# Shaping a minibinder against a sigma-70 family factor

The starting design is a 64-residue minibinder with three helices, all of which lie against the target, a sigma-70 family RNA polymerase sigma factor from Pseudomonadota.

Target sequence: MTDNPDANTSLDAFEAALQPLWQRAQDGDDVAYRQALEQIATRLRGWLRRRMQTLPDDIEDLLQETLLAIHLQRGTYDPAVPVSRWVLAIARYKLIDLWRRRGRREARHLALDDLGEDALPTMADELPVQRDLATLLRALPAAQRDAITMTKLEGLTMAEASQRSGASVSALKVQVHRGLKRLAELARKTL

Starting binder: RRRRRRLALLYVIAYLFPLDEEEFKELFAILVAGDDDDDEDEVERELEEGLRFVRRLRRIRRRR

A model of the two together, with the target as the first chain:
């Protein structure tokens, strides 16, 4: 239960290996970038394997989806955040999304588990854009926020969300649409 | 500067939320392309890049 005494050392080693490659990649060095992606892929495969013991056949697809996301978002990386933490945050969100598609219970337990193992604190674990999203969601009217949370973040089907909330499927579809539009409008005004 | 942050948010939304191409276009119009001052060529390029991202995600997810 307790003892992974190498966890901090392993993450520190990952950061030490990755940071110089990532810095050169950000400056346009394509060889360093390929080397960085190889380091990321190796680490993420192990990280995912530990968390996907019930879904082993999905590991490589999720890894590729995560690497694609990292590639496409590399221009938004905030240098104030350690690159190892940024990469793991993306992987965490991809895993939550997969579990939502497969089942709500596992997505819920993954969120709690992240608080206990790799999600140490505070300063380094958030993407700045993810904080923006959380702030915007809190500003939505409750019906819109709840509909988005159930169907987009928790991965409930419209039927499942209807059963939980008591609202009809058509009402939920309207609230999701309104919520996404409202969220974009708020972001336009505040970002 | 602010435009880049809004574009980054749209990419985060696209991958946390399963968006189809029409949803992406609508959000892009609000978040990124809503200013009449925008360079239309840059806006079109950004939209096309974003749609390619959405298509790649759908292709990857469809394989499993």
């Amino acid at each position: 239960m307790t003892d992974n005494p190498d966890a901090n050392t392993s993450l520190d080693a990952f950061e030490a290996a990755l940071q110089p490659l990532w810095q050169r990649a950000q400056d346009g060095d394509d060889v360093a970038y390929r080397q960085a992606l190889e380091q990321i892929a190796t680490r993420l495969r192990g990280w995912l394997r530990r968390r996907m013991q019930t879904l082993p056949d999905d590991i490589e697809d999720l890894l590729q989806e995560t690497l694609l996301a990292i590639h496409l978002q590399r221009g938004t990386y905030d240098p104030a955040v350690p690159v190892s933490r940024w990469v793991l945050a993306i992987a965490r969100y991809k895993l939550i999304d997969l579990w939502r598609r497969r089942g709500r219970r596992e997505a819920r337990h993954l969120a709690l588990d992240d608080l206990g193992e790799d999600a140490l604190p505070t300063m380094a674990d958030e993407l700045p854009v993810q904080r923006d999203l959380a702030t915007l969601l809190r500003a939505l009217p409750a019906a819109q926020r709840d509909a988005i949370t159930m169907t987009k973040l928790e991965g409930l089907t419209m039927a499942e969300a209807s059963q939980r909330s008591g609202a009809s499927v058509s009402a939920l579809k309207v609230q999701v649409h309104r919520g996404l539009k409202r969220l974009a409008e708020l972001a336009r005004k505040t970002l | 500067r602010r435009r880049r942050r809004r574009l980054a948010l749209l990419y985060v939304i696209a991958y946390l939320f399963p968006l189809d191409e029409e949803e992406f276009k609508e959000l892009f119009a609000i978040l990124v392309a809503g200013d009449d001052d925008d360079d239309e060529d840059e806006v079109e390029r950004e939209l096309e890049e974003g749609l390619r991202f959405v298509r790649r995600l759908r292709r990857i997810r469809r394989r499993r």

Helix 1 supplies much of the interface. Its L9 and V12 rest on target V129, its R5 pairs with target D132, and its F17 sits among target I148, K152, L153 and L180. Helix 2 follows the target helix running through L180, A184 and R188, while helix 3 reaches target E65, L68 and L72.

All structures and outcomes here come from computation, with nothing measured in a lab. Each round mutates the best design so far, and mutation positions always refer to the binder.

## Helix 2 and the surface around target L180

Round 1 changes L to M at position 9 and L to E at position 27. The variant scores below the starting design. Originally, L9 touches target V129 and L133, and L27 touches target L180. Putting a charge against that leucine may be costly, but the variant cannot be placed reliably on the target, and either mutation could be responsible.

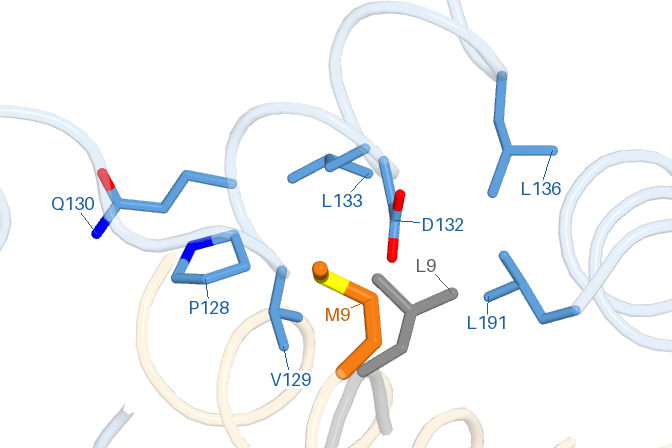
L to M at position 9, laid onto the earlier pose near target V129, L133 and L191, with the old side chain gray, the new one orange and target residues blue. Here and below, any dashes link polar atoms that lie close in one sampled model; the description keeps to bonds found in a majority of the models.

Round 2 tries E to L at position 26 and L to Q at position 31, and the predicted effect is negative. E26 only grazes target H177 and K181, whereas L31 covers target A184 and A187. Polar glutamine probably suits those alanines less well, though the new pose is too uncertain to confirm it.

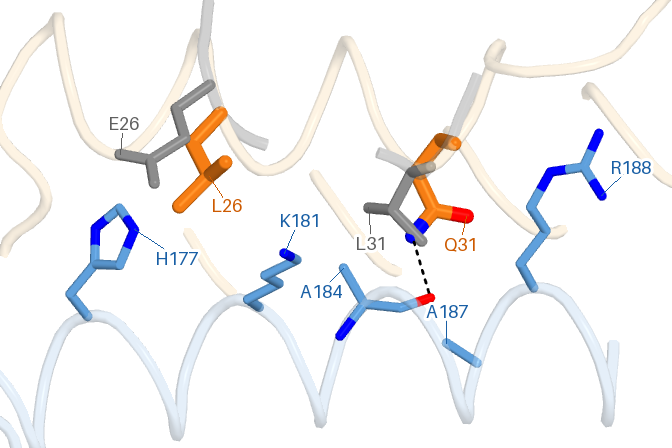
L to Q at position 31 and E to L at position 26, with target H177, K181, A184 and A187.

Round 3 makes one mutation, L to M at position 27. The modelled interaction gets much stronger, and this becomes the best design so far. Methionine keeps the contact with target L180 and adds A184, suggesting that a flexible, unbranched chain fits this nonpolar patch better. The binder also shifts: I13 meets target L133, F17 reaches target L183, and R6 hydrogen-bonds to the backbone of target R188. Some packing on target E65, L68 and Q73 is given up.

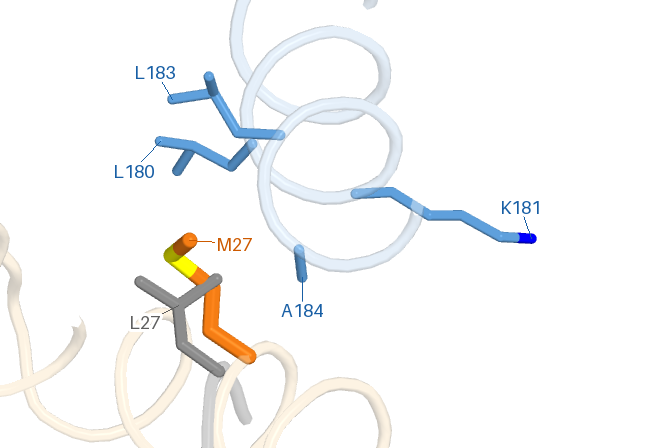
L to M at position 27, beside target L180, K181, L183 and A184.

In round 4, E to W at position 23 comes with G to A at position 34. The pair scores far below the best design so far. E23 forms a salt bridge with target K152 and leans on L180. Tryptophan touches target H177 and L180 but cannot replace the charge pairing. Loop position 34 just brushes target R188 either way, and the shifted binder loses the R6 hydrogen bond to that residue.

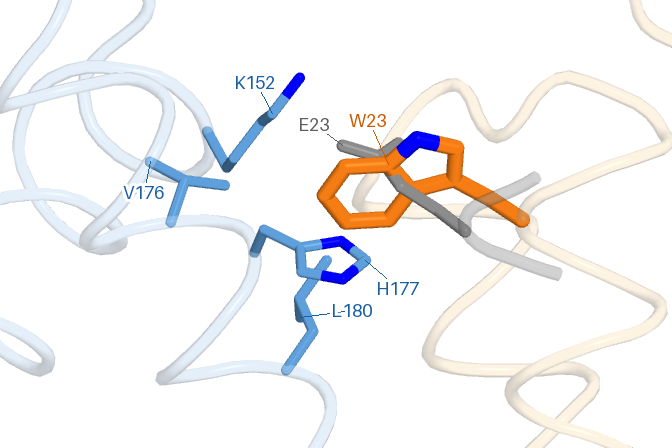
E to W at position 23, among target K152, H177 and L180.

Round 5 changes only E to K at position 23, which is expected to reduce affinity sharply. Lysine still touches target L180, but the salt bridge to target K152 is gone. As the pose moves, F17 leaves target L183 and E26 loses a hydrogen bond to target H177. Together with round 4, this suggests that position 23 needs its negative charge.

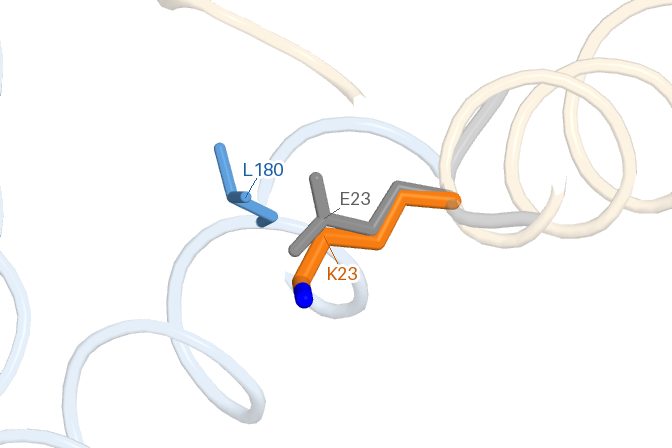
E to K at position 23 near target L180, with the old binder laid onto the new pose.

Round 6 combines L to Y at position 9, E to R at position 23 and G to A at position 34. The modelled interaction gets much weaker, and no dependable pose emerges. Arginine puts a positive charge where E23 paired with target K152, and tyrosine may crowd the space between target V129 and L191. Their separate effects are unknown.

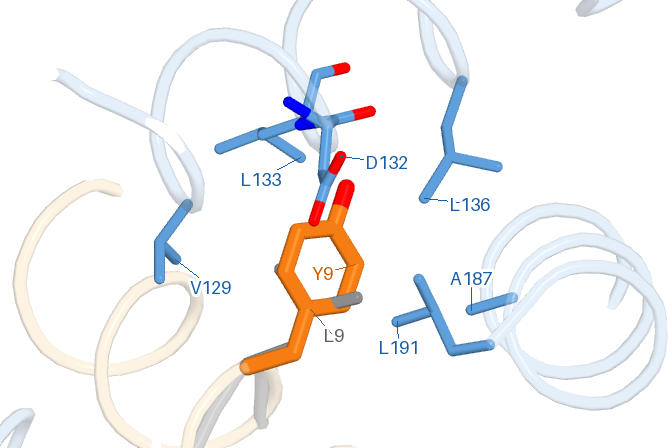
L to Y at position 9, laid onto the earlier pose near target V129, L133 and L191.

Round 7 swaps E to D at position 26. The variant scores about the same and is not kept. The shorter side chain gives up the hydrogen bond to target H177 and the pose shifts, so that bond appears to matter little.

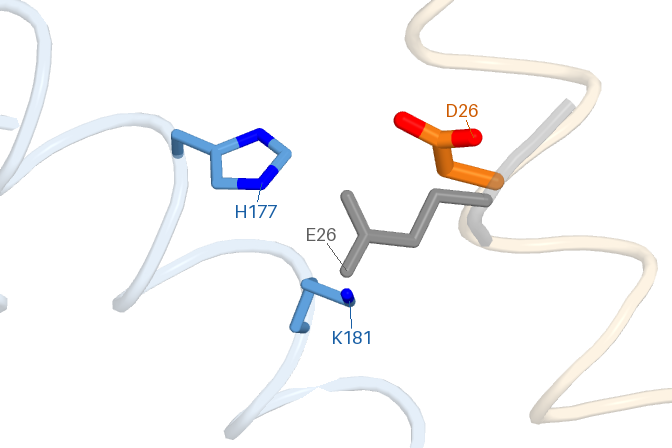
E to D at position 26, next to target H177 and K181.

## Helix 1 and the loops

Round 8 brings V to H at position 12, P to Q at position 18 and L to Y at position 31. The predicted effect is negative. Histidine keeps target V129 and trades Q73 for Y93, while tyrosine keeps target A184 and A187 but loses R188. The backbone hydrogen bond to target K152 passes from position 18 to F17, and the E23 salt bridge breaks. That break could explain the result, but it cannot be traced to one mutation.

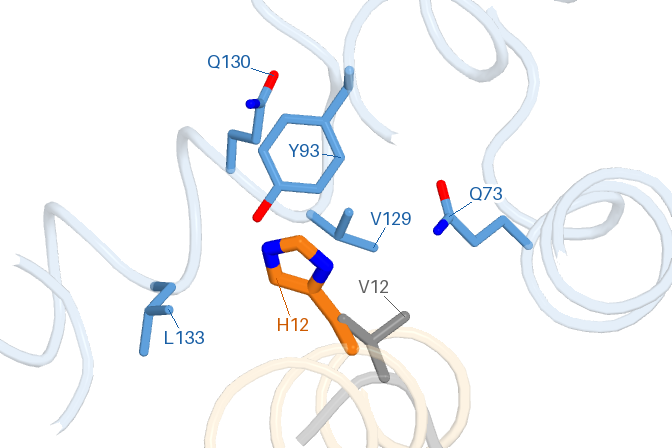
V to H at position 12, with target Q73, Y93 and V129.

Round 9 changes R to K at position 5, I to V at position 13 and F to Q at position 17. Together they are expected to reduce affinity greatly. Beforehand, R5 pairs with target D132, I13 touches target L133, and F17 nestles among target L133, I148, L153, L180 and L183. Replacing that ring with a polar amide is the likeliest cause, although the variant has no trustworthy pose to inspect.

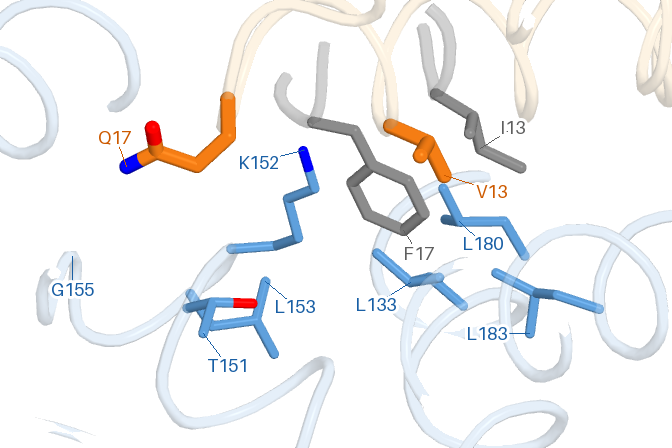
F to Q at position 17 and I to V at position 13, with target L133, K152, L153, L180 and L183.

Round 10 pairs I to V at position 13 with G to P at position 34. The variant scores above the best design so far, and both mutations carry forward. Valine still touches target L133, and proline makes no lasting contact, so the local contacts explain little. Proline may stiffen the loop. In the shifted pose, Y15 hydrogen-bonds to the backbone of target K94, I60 meets target E65, and R61 meets target D97.

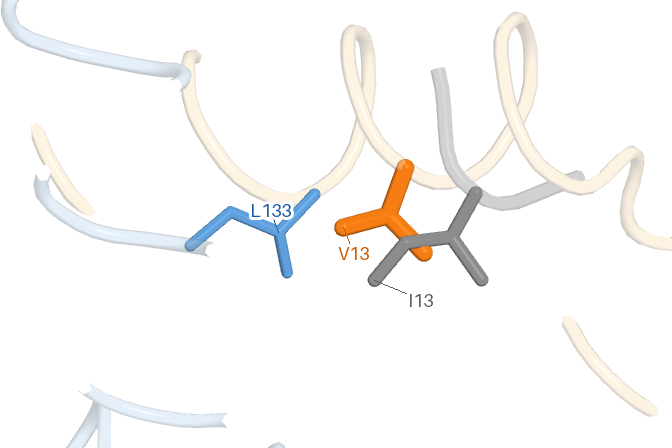
I to V at position 13, beside target L133.

Round 11 changes Y to Q at position 11, and the modelled interaction becomes far weaker. Tyrosine rests on target T76, whereas glutamine finds no stable partner. The binder moves, and R61 loses its packing on target D97. The ring may help hold the binder's orientation, since its direct contact seems too modest to explain so large a drop.

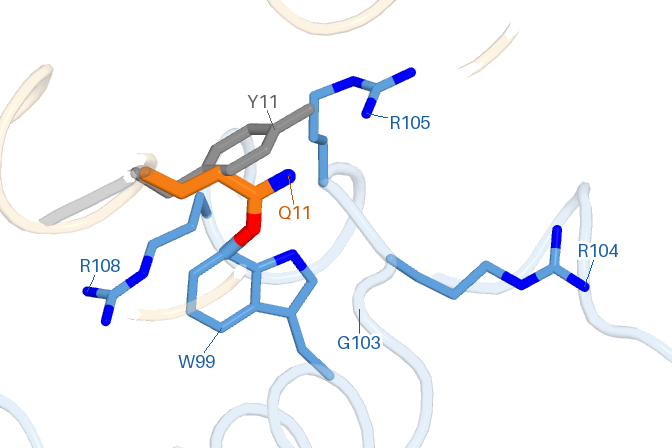
Y to Q at position 11, with the old binder laid onto the new pose and target W99, R104, R105 and R108 drawn.

## Helix 3 and its neighbouring helices

Round 12 introduces V to Y at position 12, D to A at position 38 and I to A at position 60. The predicted effect is positive, and all three are kept. Where valine touched only target V129, tyrosine also reaches Y93, Q130 and L133. Loop position 38 has no regular contact in either form, and the alanine in helix 3 gives up packing on target E65 and L68. The ring's broader coverage plausibly drives the gain, but it is not tested alone.

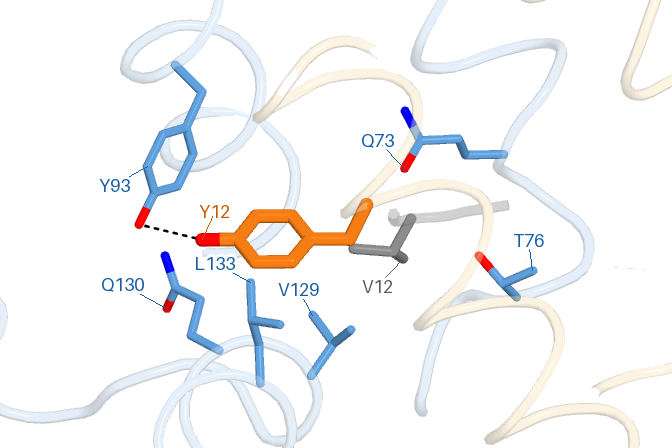
V to Y at position 12, among target Y93, V129, Q130 and L133.

Round 13 tests R to Y at position 56, which scores below the best design so far. Arginine only skims target L72. Tyrosine lies against target L68, A69 and L72, and hydrogen-bonds to target K94 and the E65 backbone. These contacts do not explain the decline, a reminder that touching more of the target need not help.

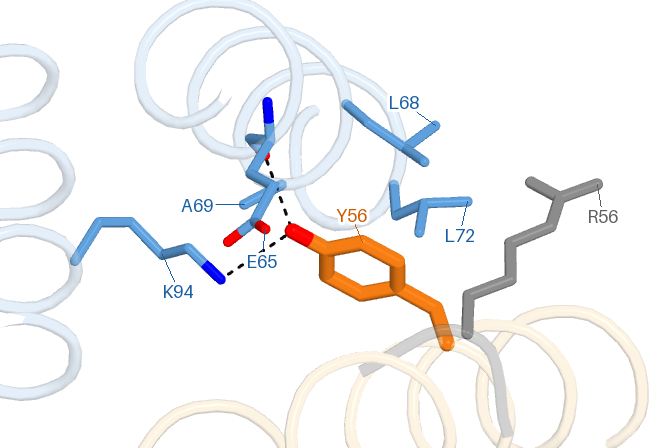
R to Y at position 56, with target E65, L68, A69, L72 and K94.

Round 14 tries R to E at position 56. Predicted affinity is essentially unchanged, so arginine stays. Glutamate makes no persistent contact, and charge seems unimportant here. Y12 loses target Y93 and Y15 loses its packing on target K94, with no evident penalty.

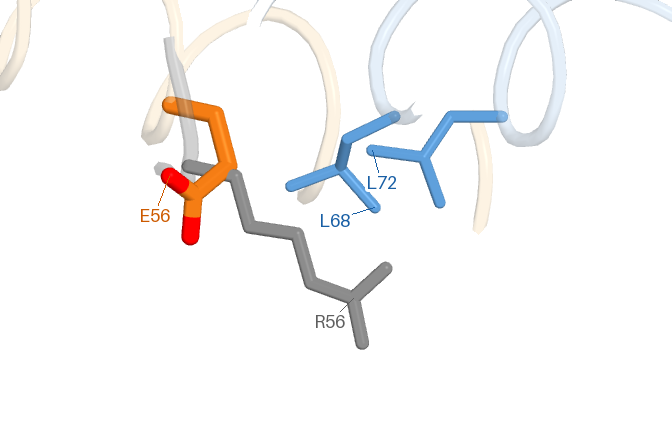
R to E at position 56, near target L68 and L72.

Round 15 combines L to I at position 7, Y to E at position 11 and F to M at position 53. The modelled interaction weakens. Position 7 stays off the interface, and methionine preserves the contact of F53 with target L72. Y11 also rests on that leucine in the best design so far, but glutamate hardly reaches it. Losing the tyrosine is a reasonable suspect, given round 11.

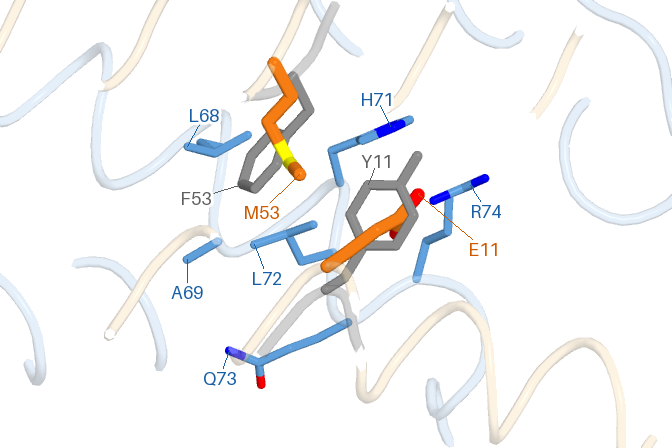
F to M at position 53 and Y to E at position 11, around target L68, L72 and Q73.

Round 16 changes R to E at position 5, E to D at position 23 and M to L at position 27. The predicted effect is strongly negative. Position 5 loses its salt bridge to target D132, the shorter D23 no longer pairs with target K152, and L27 misses target A184. Each loss may contribute, and a new salt bridge from binder D35 to target R188 does not compensate.

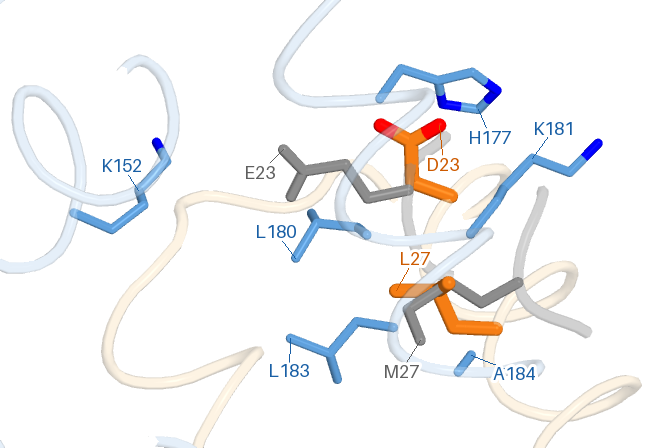
M to L at position 27 and E to D at position 23, with target K152, H177, L180 and A184.

## The interface as a whole

The overall best design comes from round 12 and scores far above the start. It carries Y12, V13, M27, P34, A38 and A60.

Final binder: RRRRRRLALLYYVAYLFPLDEEEFKEMFAILVAPDDDADEDEVERELEEGLRFVRRLRRARRRR

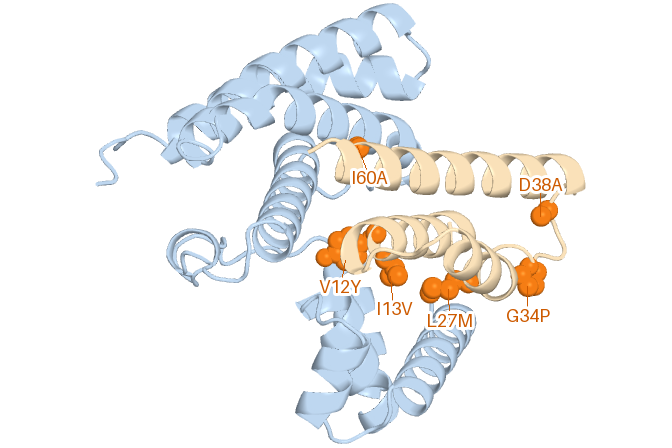
The final complex, with the target pale blue, the binder pale orange and side chains that differ from the start as orange spheres.

The predictions favor nonpolar coverage of the target surface around V129, L133, L153, L180 and A184. Methionine at binder position 27 has the clearest support, along with keeping tyrosine at 11. Combined mutations also point to phenylalanine at 17, tyrosine at 12 and leucines at 9 and 31, and to valine at 13 together with proline at 34.

Around that core, they favor glutamate at 23 facing target K152 and, less certainly, arginine at 5 facing target D132. Positions 26 and 56 each tolerate an acidic replacement. The changes to avoid are polar residues in the nonpolar core, losing the ring at 11, removing or reversing the charge at 23, and tyrosine at 56.